# Nanobody Recognition of a Carboxypeptidase Regulatory-Like Domain

The target is a carboxypeptidase regulatory-like domain-containing protein from Isosphaeraceae; the binder is a nanobody.

Target sequence: MRSIRKYSFMFSCVLTVLLSACGSAEKHPETVPVSGKVTYDGKPVPKGTITFQPADGQPAVGEIQPDGSFQLSTFGEKDGAVLGVHKIMIISNTADPTMIPGSSPGYVKPKDIIPKKYNQLQTSGLEATVSKDKSAYDFDLK
Starting binder sequence: QVQLVESGGGLVQPGRSLRLSCAASGYPLFGAQTAWYRQAPGKQRELVASIAPSGSTIYADSVKGRFTISRDNGKNTVYLQMNSLKPEDTAVYYCNVPPIGYWGQGTQVTVSS

Modelled complex:
């Protein structure tokens, strides 16, 4: 189990403990919801994954929907990402997850839908600062 | 570059255990669906186990109760614990990230007396 960054309410721990009737104390840093859209030359990227990698800590990942939309998960379903600056990578190709290389009769080698530079954190050139004041993050790839 | 590297295979006697590892570089495995497949000589590659972002797992009927898939997010690694190995488990084992279509090179497991 990953250790937790904290219980930011430690200096009011007595009150927090008394109010913990809602369940276990959190074991991870605070996250905020993050959603958005990915387009390539103005058209939706129809599938793939987007990753938000913070300088420290666990990255957030979202699956890209047919309309280009995504919602990020880090520690739980659609709980978003930790605060701060993130480097971003996007992987999108024609892979069919139901097809197995060498086993499925109709298998076709996947082709990239977006330029390869986006599929690595160091080459993508994409960044975002995750904050409580912003919930939608859009990327138009070129 | 995204790379998946399997390890932990080898030659073992029936009834013994092995633990396979799939270490990823260039892609975070937690939050992504990850799966183990295997391919025996002359057979098609088949699903062995899968772990979803939620932690939910799926197993092939032939391995239920003997194999366990797990994930260590701190090491960016997915494991396959294989207990009570049988000769029928002899195969090359591959890890895969189905949403992005990436496959490792495989690790050989041989179960024989």
């Amino acid at each position: 189990m990953r250790s937790i960054r904290k219980y930011s309410f430690m200096f009011s721990c007595v009150l927090t403990v008394l109010l913990s009737a809602c369940g276990s104390a959190e074991k991870h840093p605070e996250t905020v919801p993050v959603s958005g859209k990915v387009t390539y030359d103005g058209k939706p990227v129809p599938k793939g994954t987007i990753t938000f990698q913070p300088a420290d800590g666990q990255p957030a990942v979202g699956e890209i929907q047919p309309d280009g939309s995504f919602q990020l998960s880090t520690f739980g379903e659609k709980d978003g990402a930790v605060l701060g600056v993130h480097k971003i990578m996007i992987i999108s190709n024609t892979a069919d997850p139901t097809m197995i290389p060498g086993s499925s009769p109709g298998y076709v080698k996947p082709k990239d839908i977006i330029p390869k530079k986006y599929n690595q954190l160091q080459t993508s050139g994409l960044e975002a600062t995750v904050s409580k004041d912003k919930s939608a993050y859009d990327f138009d790839l070129k | 570059q995204v790379q998946l590297v399997e390890s932990g295979g080898g030659l073992v006697q029936p009834g013994r255990s092995l633990r396979l590892s799939c270490a990823a570089s260039g892609y975070p495995l937690f939050g992504a669906q990850t799966a183990w497949y295997r391919q025996a000589p002359g057979k098609q590659r088949e699903l062995v186990a899968s772990i979803a972002p939620s932690g939910s797992t799926i197993y092939a009927d032939s391995v239920k109760g003997r194999f366990t898939i797990s994930r260590d997010n701190g090491k960016n690694t997915v494991y396959l614990q294989m207990n009570s190995l049988k000769p029928e488990d002899t195969a090359v084992y591959y890890c895969n990230v189905p949403p992005i279509g990436y496959w490792g090179q495989g690790t050989q497991v041989t179960v024989s007396s």

Structures and outcomes alike were computed, each effect by comparing modelled interfaces, and none was measured. Residues are numbered sequentially along each chain as shown.

## 1. P99F

P99F vs. the reference, here the starting design: predicted to be much weaker. The edit lay in CDR3, where the binder's Pro99 made only glancing contact with the target's Thr49. Phenylalanine is larger and aromatic, but no dependable placement emerged for it, so the contacts do not explain the size of the loss. At most, one may infer that the loop did not readily take a bulky ring in this background. The reference kept Pro99.

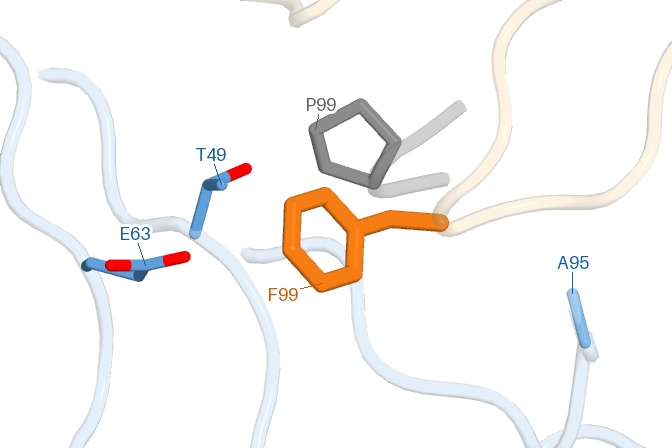
Close-up of P99F, with the old side chain in gray, the new one in orange and the target's Thr49, Glu63 and Ala95 in blue. Dashes in these pictures mark polar contacts in a single prediction; only those that persist from model to model count as bonds in the text.

## 2. G26A + G31N + Y102H

The complex formed by the target and the binder bearing G26A + G31N + Y102H was predicted to be far looser than with the reference. Two edits fell in CDR1 and one in CDR3. In the reference, Gly26 lightly touched the target's Met89, Gly31 its Val61, and Tyr102 its Ile91, Asn93 and Asn119. The model gave no trustworthy arrangement for the replacements. Asparagine and histidine both bring polarity near nonpolar target residues, which may have contributed, but the three edits came together and none can be singled out. The reference was unchanged.

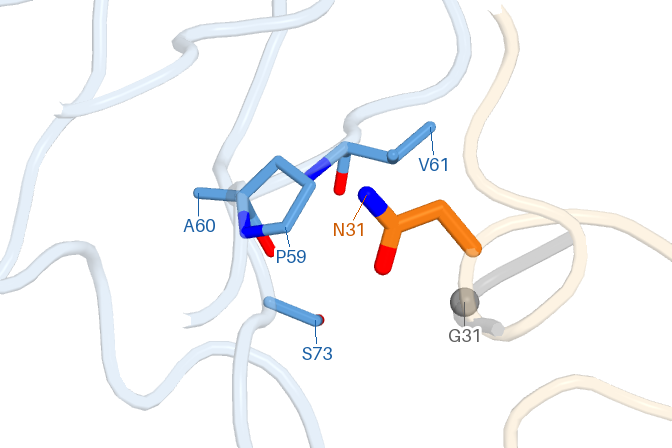
Close-up of G31N, laid onto the earlier design's pose, with the target's Pro59, Ala60, Val61 and Ser73.

## 3. I100H

For the I100H candidate, binding was expected to be much weaker than the reference's. Ile100 sat in CDR3, its side chain packed against the target's Thr49 and Ile91 while its backbone hydrogen-bonded to the target's Asn93. With histidine, the model no longer settled on a reliable pose. The likely reason is polarity: histidine is a poorer partner than isoleucine for a nonpolar residue such as the target's Ile91. Ile100 stayed in the reference.

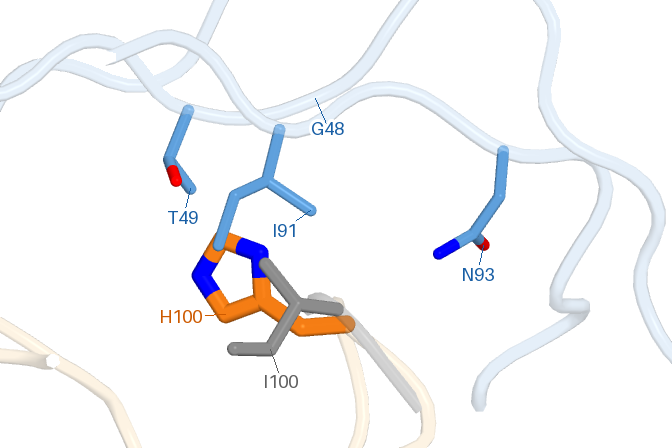
Close-up of I100H, laid onto the earlier design's pose, with the target's Gly48, Thr49, Ile91 and Asn93.

## 4. Y27W + P28G + P98R

Introduced into this binder, Y27W + P28G + P98R was predicted to be a severe setback for binding. In CDR1, the reference's Tyr27 hydrogen-bonded to the target's Thr49 and packed against its Met89 and Ile91, while Pro28 packed against its Thr51 and Pro59. In CDR3, Pro98 only brushed the target's Pro97. The new side chains had no dependable placement. Glycine has no side chain to replace proline's packing, a plausible part of the loss, though the shares of the three edits cannot be separated. None was carried forward.

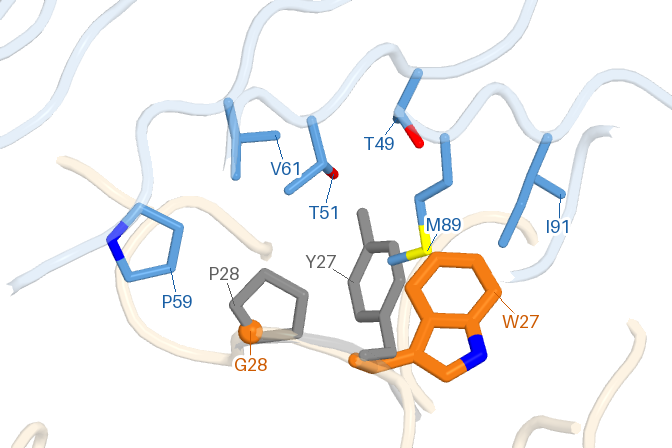
Close-up of Y27W and P28G, laid onto the earlier design's pose, with the target's Thr49, Thr51, Pro59, Val61, Met89 and Ile91.

## 5. Y27M + P28Y + Y102F

Substitution set Y27M + P28Y + Y102F; standing against the reference: predicted to underperform it by a wide margin. The same two CDR1 positions changed again, this time with Tyr102 in CDR3, which lightly touched the target's Ile91, Asn93 and Asn119. Methionine is nonpolar but lacks the aromatic ring of Tyr27, and tyrosine is much larger than Pro28; either change could have disturbed the packing on the target. Without a reliable pose, and with three edits made at once, that remains an inference. The reference stood.

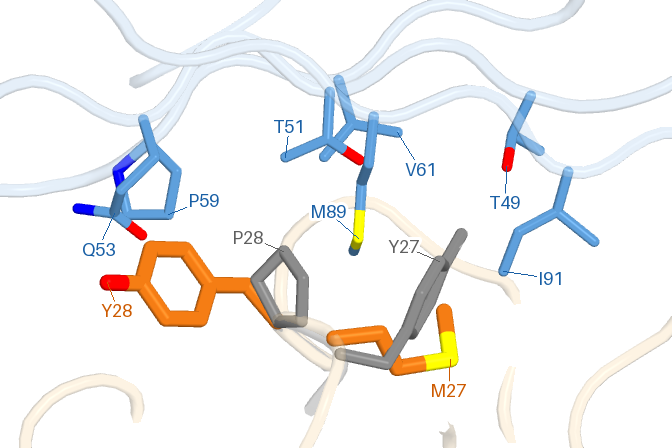
Close-up of Y27M and P28Y, laid onto the earlier design's pose, with the target's Thr49, Thr51, Gln53, Pro59, Val61, Met89 and Ile91.

## 6. I100G

I100G within the binding region of the binder was predicted to disfavor binding to the target strongly. The edit removed the whole side chain that had packed against the target's Thr49 and Ile91. Glycine still has a backbone that could in principle reach the target's Asn93, but the model showed no convincing pose in which it did. Loss of nonpolar bulk is the simplest inference, and it agrees with the poor result for histidine here. Ile100 was retained.

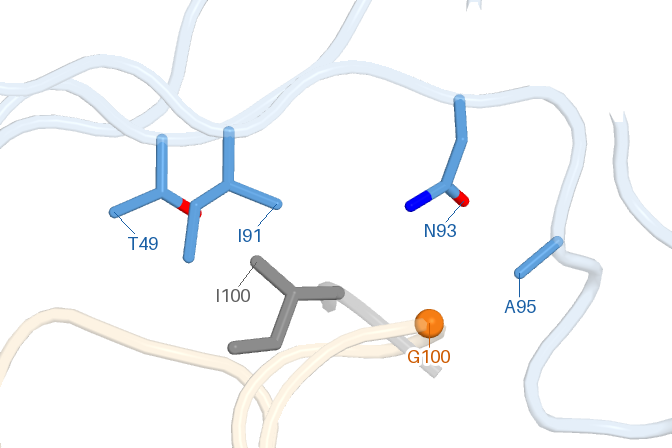
Close-up of I100G, with the target's Thr49, Ile91, Asn93 and Ala95.

## 7. S54W

S54W vs. the reference: predicted to be equivalent. Ser54, in CDR2, had no lasting contact with the target. Tryptophan gained some, packing against the target's Ser73, Gly76 and Glu77. A large aromatic side chain can cover surface that serine is too small to reach, yet the added contact brought no predicted gain on its own, and the contacts do not show what offset it. The reference therefore kept Ser54.

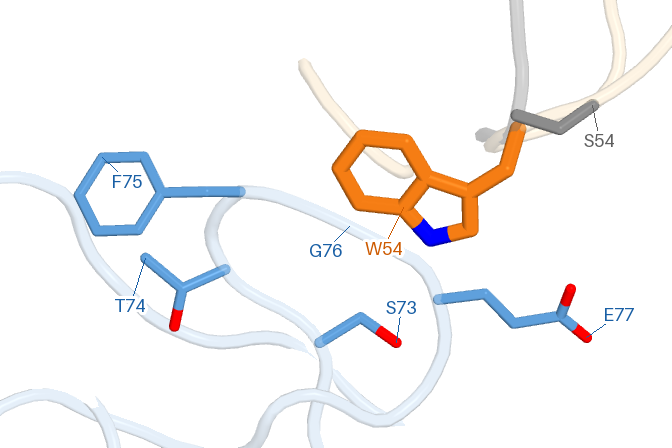
Close-up of S54W, with the target's Ser73, Thr74, Phe75, Gly76 and Glu77.

## 8. G31R

The complex formed by the target and the binder bearing G31R was predicted to be far looser than with the reference. Gly31, in CDR1, lay close enough to the target's Val61 for a slight touch. Arginine is long and positively charged, and the model found no secure place for it. A reasonable inference is that bulk and charge are poorly suited to a spot beside a nonpolar valine. Gly31 stayed in place.

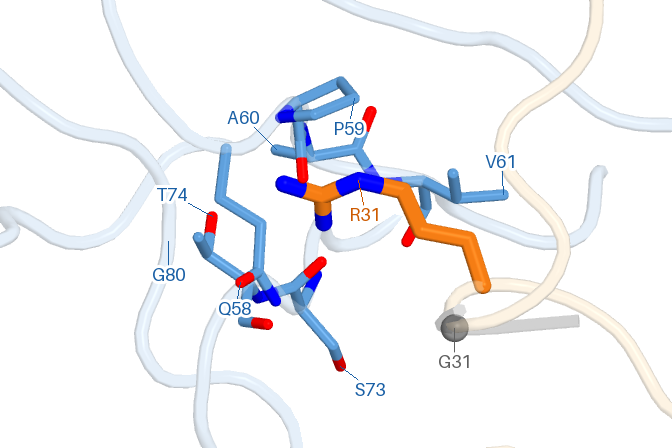
Close-up of G31R, laid onto the earlier design's pose, with the target's Gln58, Pro59, Ala60, Val61, Ser73, Thr74 and Gly80.

## 9. Y27F + G31A + G101S

For the Y27F + G31A + G101S candidate, binding was expected to be on par with the reference's. Phe27 kept the packing on the target's Met89 and Ile91 but lost the hydrogen bond to its Thr49. Ala31 now hydrogen-bonded to Thr49 through its backbone, and Ser101, in CDR3, lost a faint contact with the target's Ala95.

The binder also shifted. The backbone hydrogen bond from Gln1 to the target's Gln120 disappeared, as did Pro28's packing on Thr51 and Pro59. In exchange, Phe30 packed against the target's Val61, Gln33 packed against its Pro97, and the Tyr37 side chain hydrogen-bonded to the backbone of Pro97. Gains and losses may have roughly balanced. The reference was left as it was.

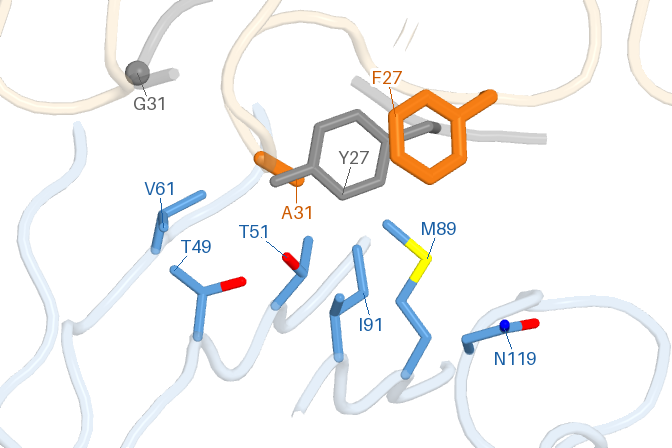
Close-up of Y27F and G31A, with the target's Thr49, Thr51, Val61, Met89, Ile91 and Asn119.

## 10. Y27W + F30L + P98I

Introduced into this binder, Y27W + F30L + P98I was predicted to be a severe setback for binding. Tyr27 again gave way to the larger tryptophan. Phe30, also in CDR1, had packed against the target's Gln58, and Pro98 had lightly met its Pro97. Leucine is nonpolar like phenylalanine but lacks the flat ring, which may have weakened the packing at position 30. The new contacts could not be read with confidence, nor the blame divided. All three original residues remained.

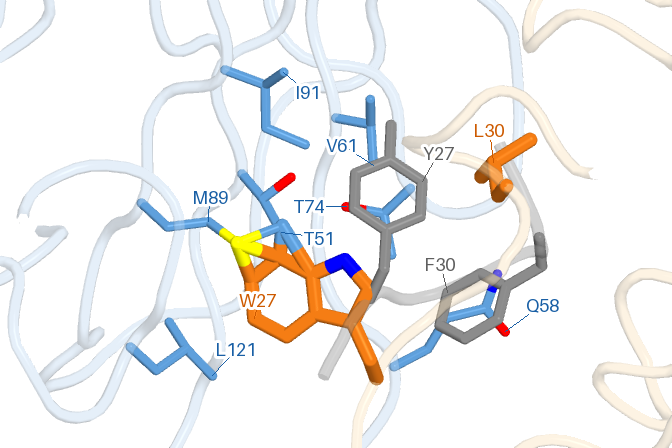
Close-up of Y27W and F30L, with the target's Thr51, Gln58, Val61, Thr74, Met89, Ile91 and Leu121.

## 11. G31K

Substitution set G31K; standing against the reference: predicted to underperform it by a wide margin. Here lysine replaced the small CDR1 glycine that grazed the target's Val61. Like arginine, it is long and positively charged, and it too was left without a believable pose. The two results together support the inference that a bulky, charged side chain does not suit this position. Gly31 was kept.

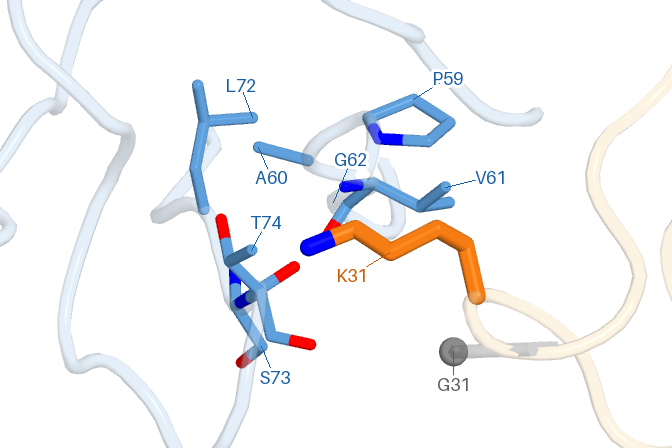
Close-up of G31K, laid onto the earlier design's pose, with the target's Pro59, Ala60, Val61, Gly62, Leu72, Ser73 and Thr74.

## 12. P28L

P28L within the binding region of the binder was predicted to disfavor binding to the target strongly. This edit tested position 28 alone. Pro28 had packed against the target's Thr51 and Pro59; leucine is also nonpolar, yet the model could not place it reliably. Greasiness alone therefore seems insufficient, and proline's compact, rigid ring may matter. The reference retained Pro28.

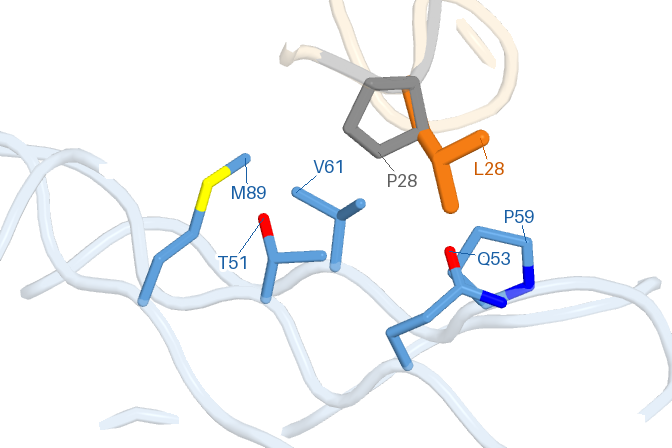
Close-up of P28L, laid onto the earlier design's pose, with the target's Thr51, Gln53, Pro59, Val61 and Met89.

## 13. P53Q + S54W + P99F

P53Q + S54W + P99F vs. the reference: predicted to be stronger. In CDR2, Gln53 made only a slight contact with the target's Ser73, where Pro53 had made none that lasted. Trp54 packed against the target's Ser73, Phe75, Gly76 and Glu77. In CDR3, Phe99 packed against its Gly48, Thr49 and Glu63, well beyond Pro99's light touch on Thr49.

S54W alone had been neutral and P99F alone strongly unfavorable, so the gain belongs to the combination; P53Q was never tested alone. The two aromatic side chains plausibly helped by covering more of the target. All three edits entered the reference.

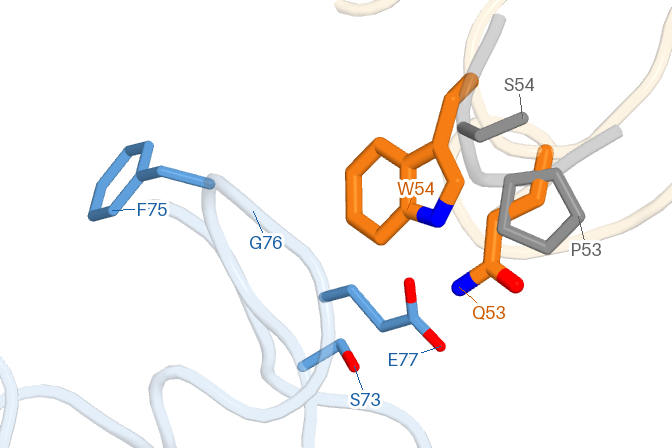
Close-up of P53Q and S54W, with the target's Ser73, Phe75, Gly76 and Glu77.

## 14. Y27L + F30Q + W54T

The complex formed by the target and the binder bearing Y27L + F30Q + W54T was predicted to be far looser than with the reference. Tyr27 had packed against the target's Thr49 and Ile91; Leu27 packed against Met89 instead. Phe30 had covered the target's Gln58 and Pro59, whereas Gln30 met Val61. Thr54 kept none of Trp54's four contacts. Elsewhere, Gln44 lost its packing on the target's Ser103, and Phe99 its packing on Glu63.

Three aromatic side chains vanished at once, so lost aromatic surface is a fair inference, but not one that can be assigned to a single position. The reference kept all three.

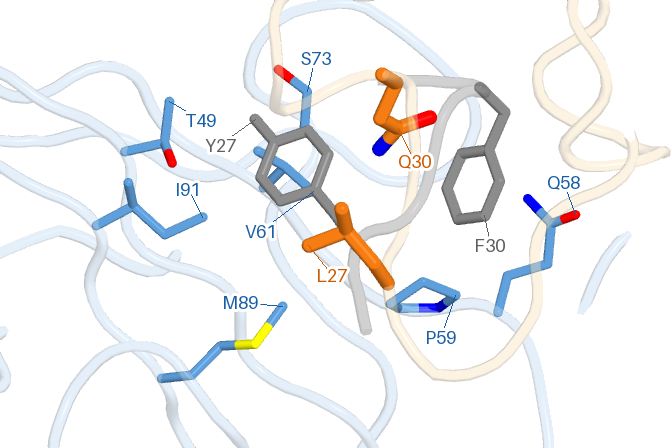
Close-up of Y27L and F30Q, with the target's Thr49, Gln58, Pro59, Val61, Ser73, Met89 and Ile91.

## 15. F99L

For the F99L candidate, binding was expected to be stronger than the reference's. Leu99 kept the packing on the target's Thr49 and Glu63 and gave up only the contact with Gly48. Leucine is smaller than phenylalanine but still nonpolar, so it may fill this part of the interface with less crowding. The edit was made alone, so the predicted gain over Phe99 is its own. It joined P53Q and S54W in the reference.

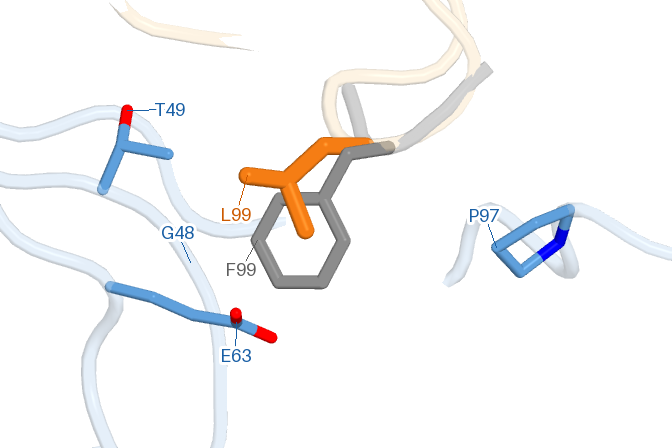
Close-up of F99L, with the target's Gly48, Thr49, Glu63 and Pro97.

## The final design

The last candidate was the overall best, predicted to bind far more strongly than the starting design. It differs from it by P53Q, S54W and P99L.

Final binder sequence: QVQLVESGGGLVQPGRSLRLSCAASGYPLFGAQTAWYRQAPGKQRELVASIAQWGSTIYADSVKGRFTISRDNGKNTVYLQMNSLKPEDTAVYYCNVPLIGYWGQGTQVTVSS

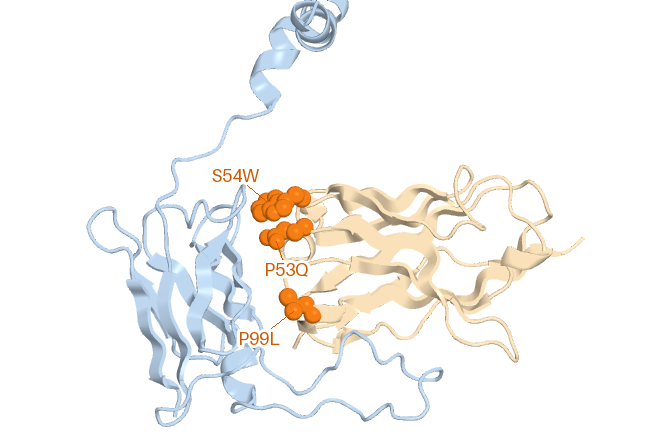
The whole final complex, with the target in pale blue, the binder in pale orange and the side chains that differ from the start as orange spheres.

## What this target wants from a binder

The predictions favor a largely nonpolar CDR3 contact. Position 100 calls for isoleucine, packed against the target's Ile91 with its backbone bonded to Asn93; histidine and glycine each failed there alone. Position 99 favors leucine over phenylalanine once Gln53 and Trp54 are present, though leucine was not tried without them.

In CDR1, proline is the safest choice at 28, where leucine alone was strongly unfavorable. Position 31 should stay small: arginine and lysine each did badly, while alanine was tolerated within a neutral set. Aromatic residues look best at 27 and 30, but with doubt, since those edits always came in groups. Phenylalanine at 27 was tolerated in one, while sets with tryptophan there fared poorly.

In CDR2, tryptophan at 54 covers the target's Ser73 to Glu77 stretch, but its value appeared only in combination. The separate contribution of Gln53 is unknown.

The framework residues Gln1, Tyr37, Gln44, Arg45 and Trp103 also touch the target in the final model. They were never edited, so keeping them is the cautious course rather than a tested lesson.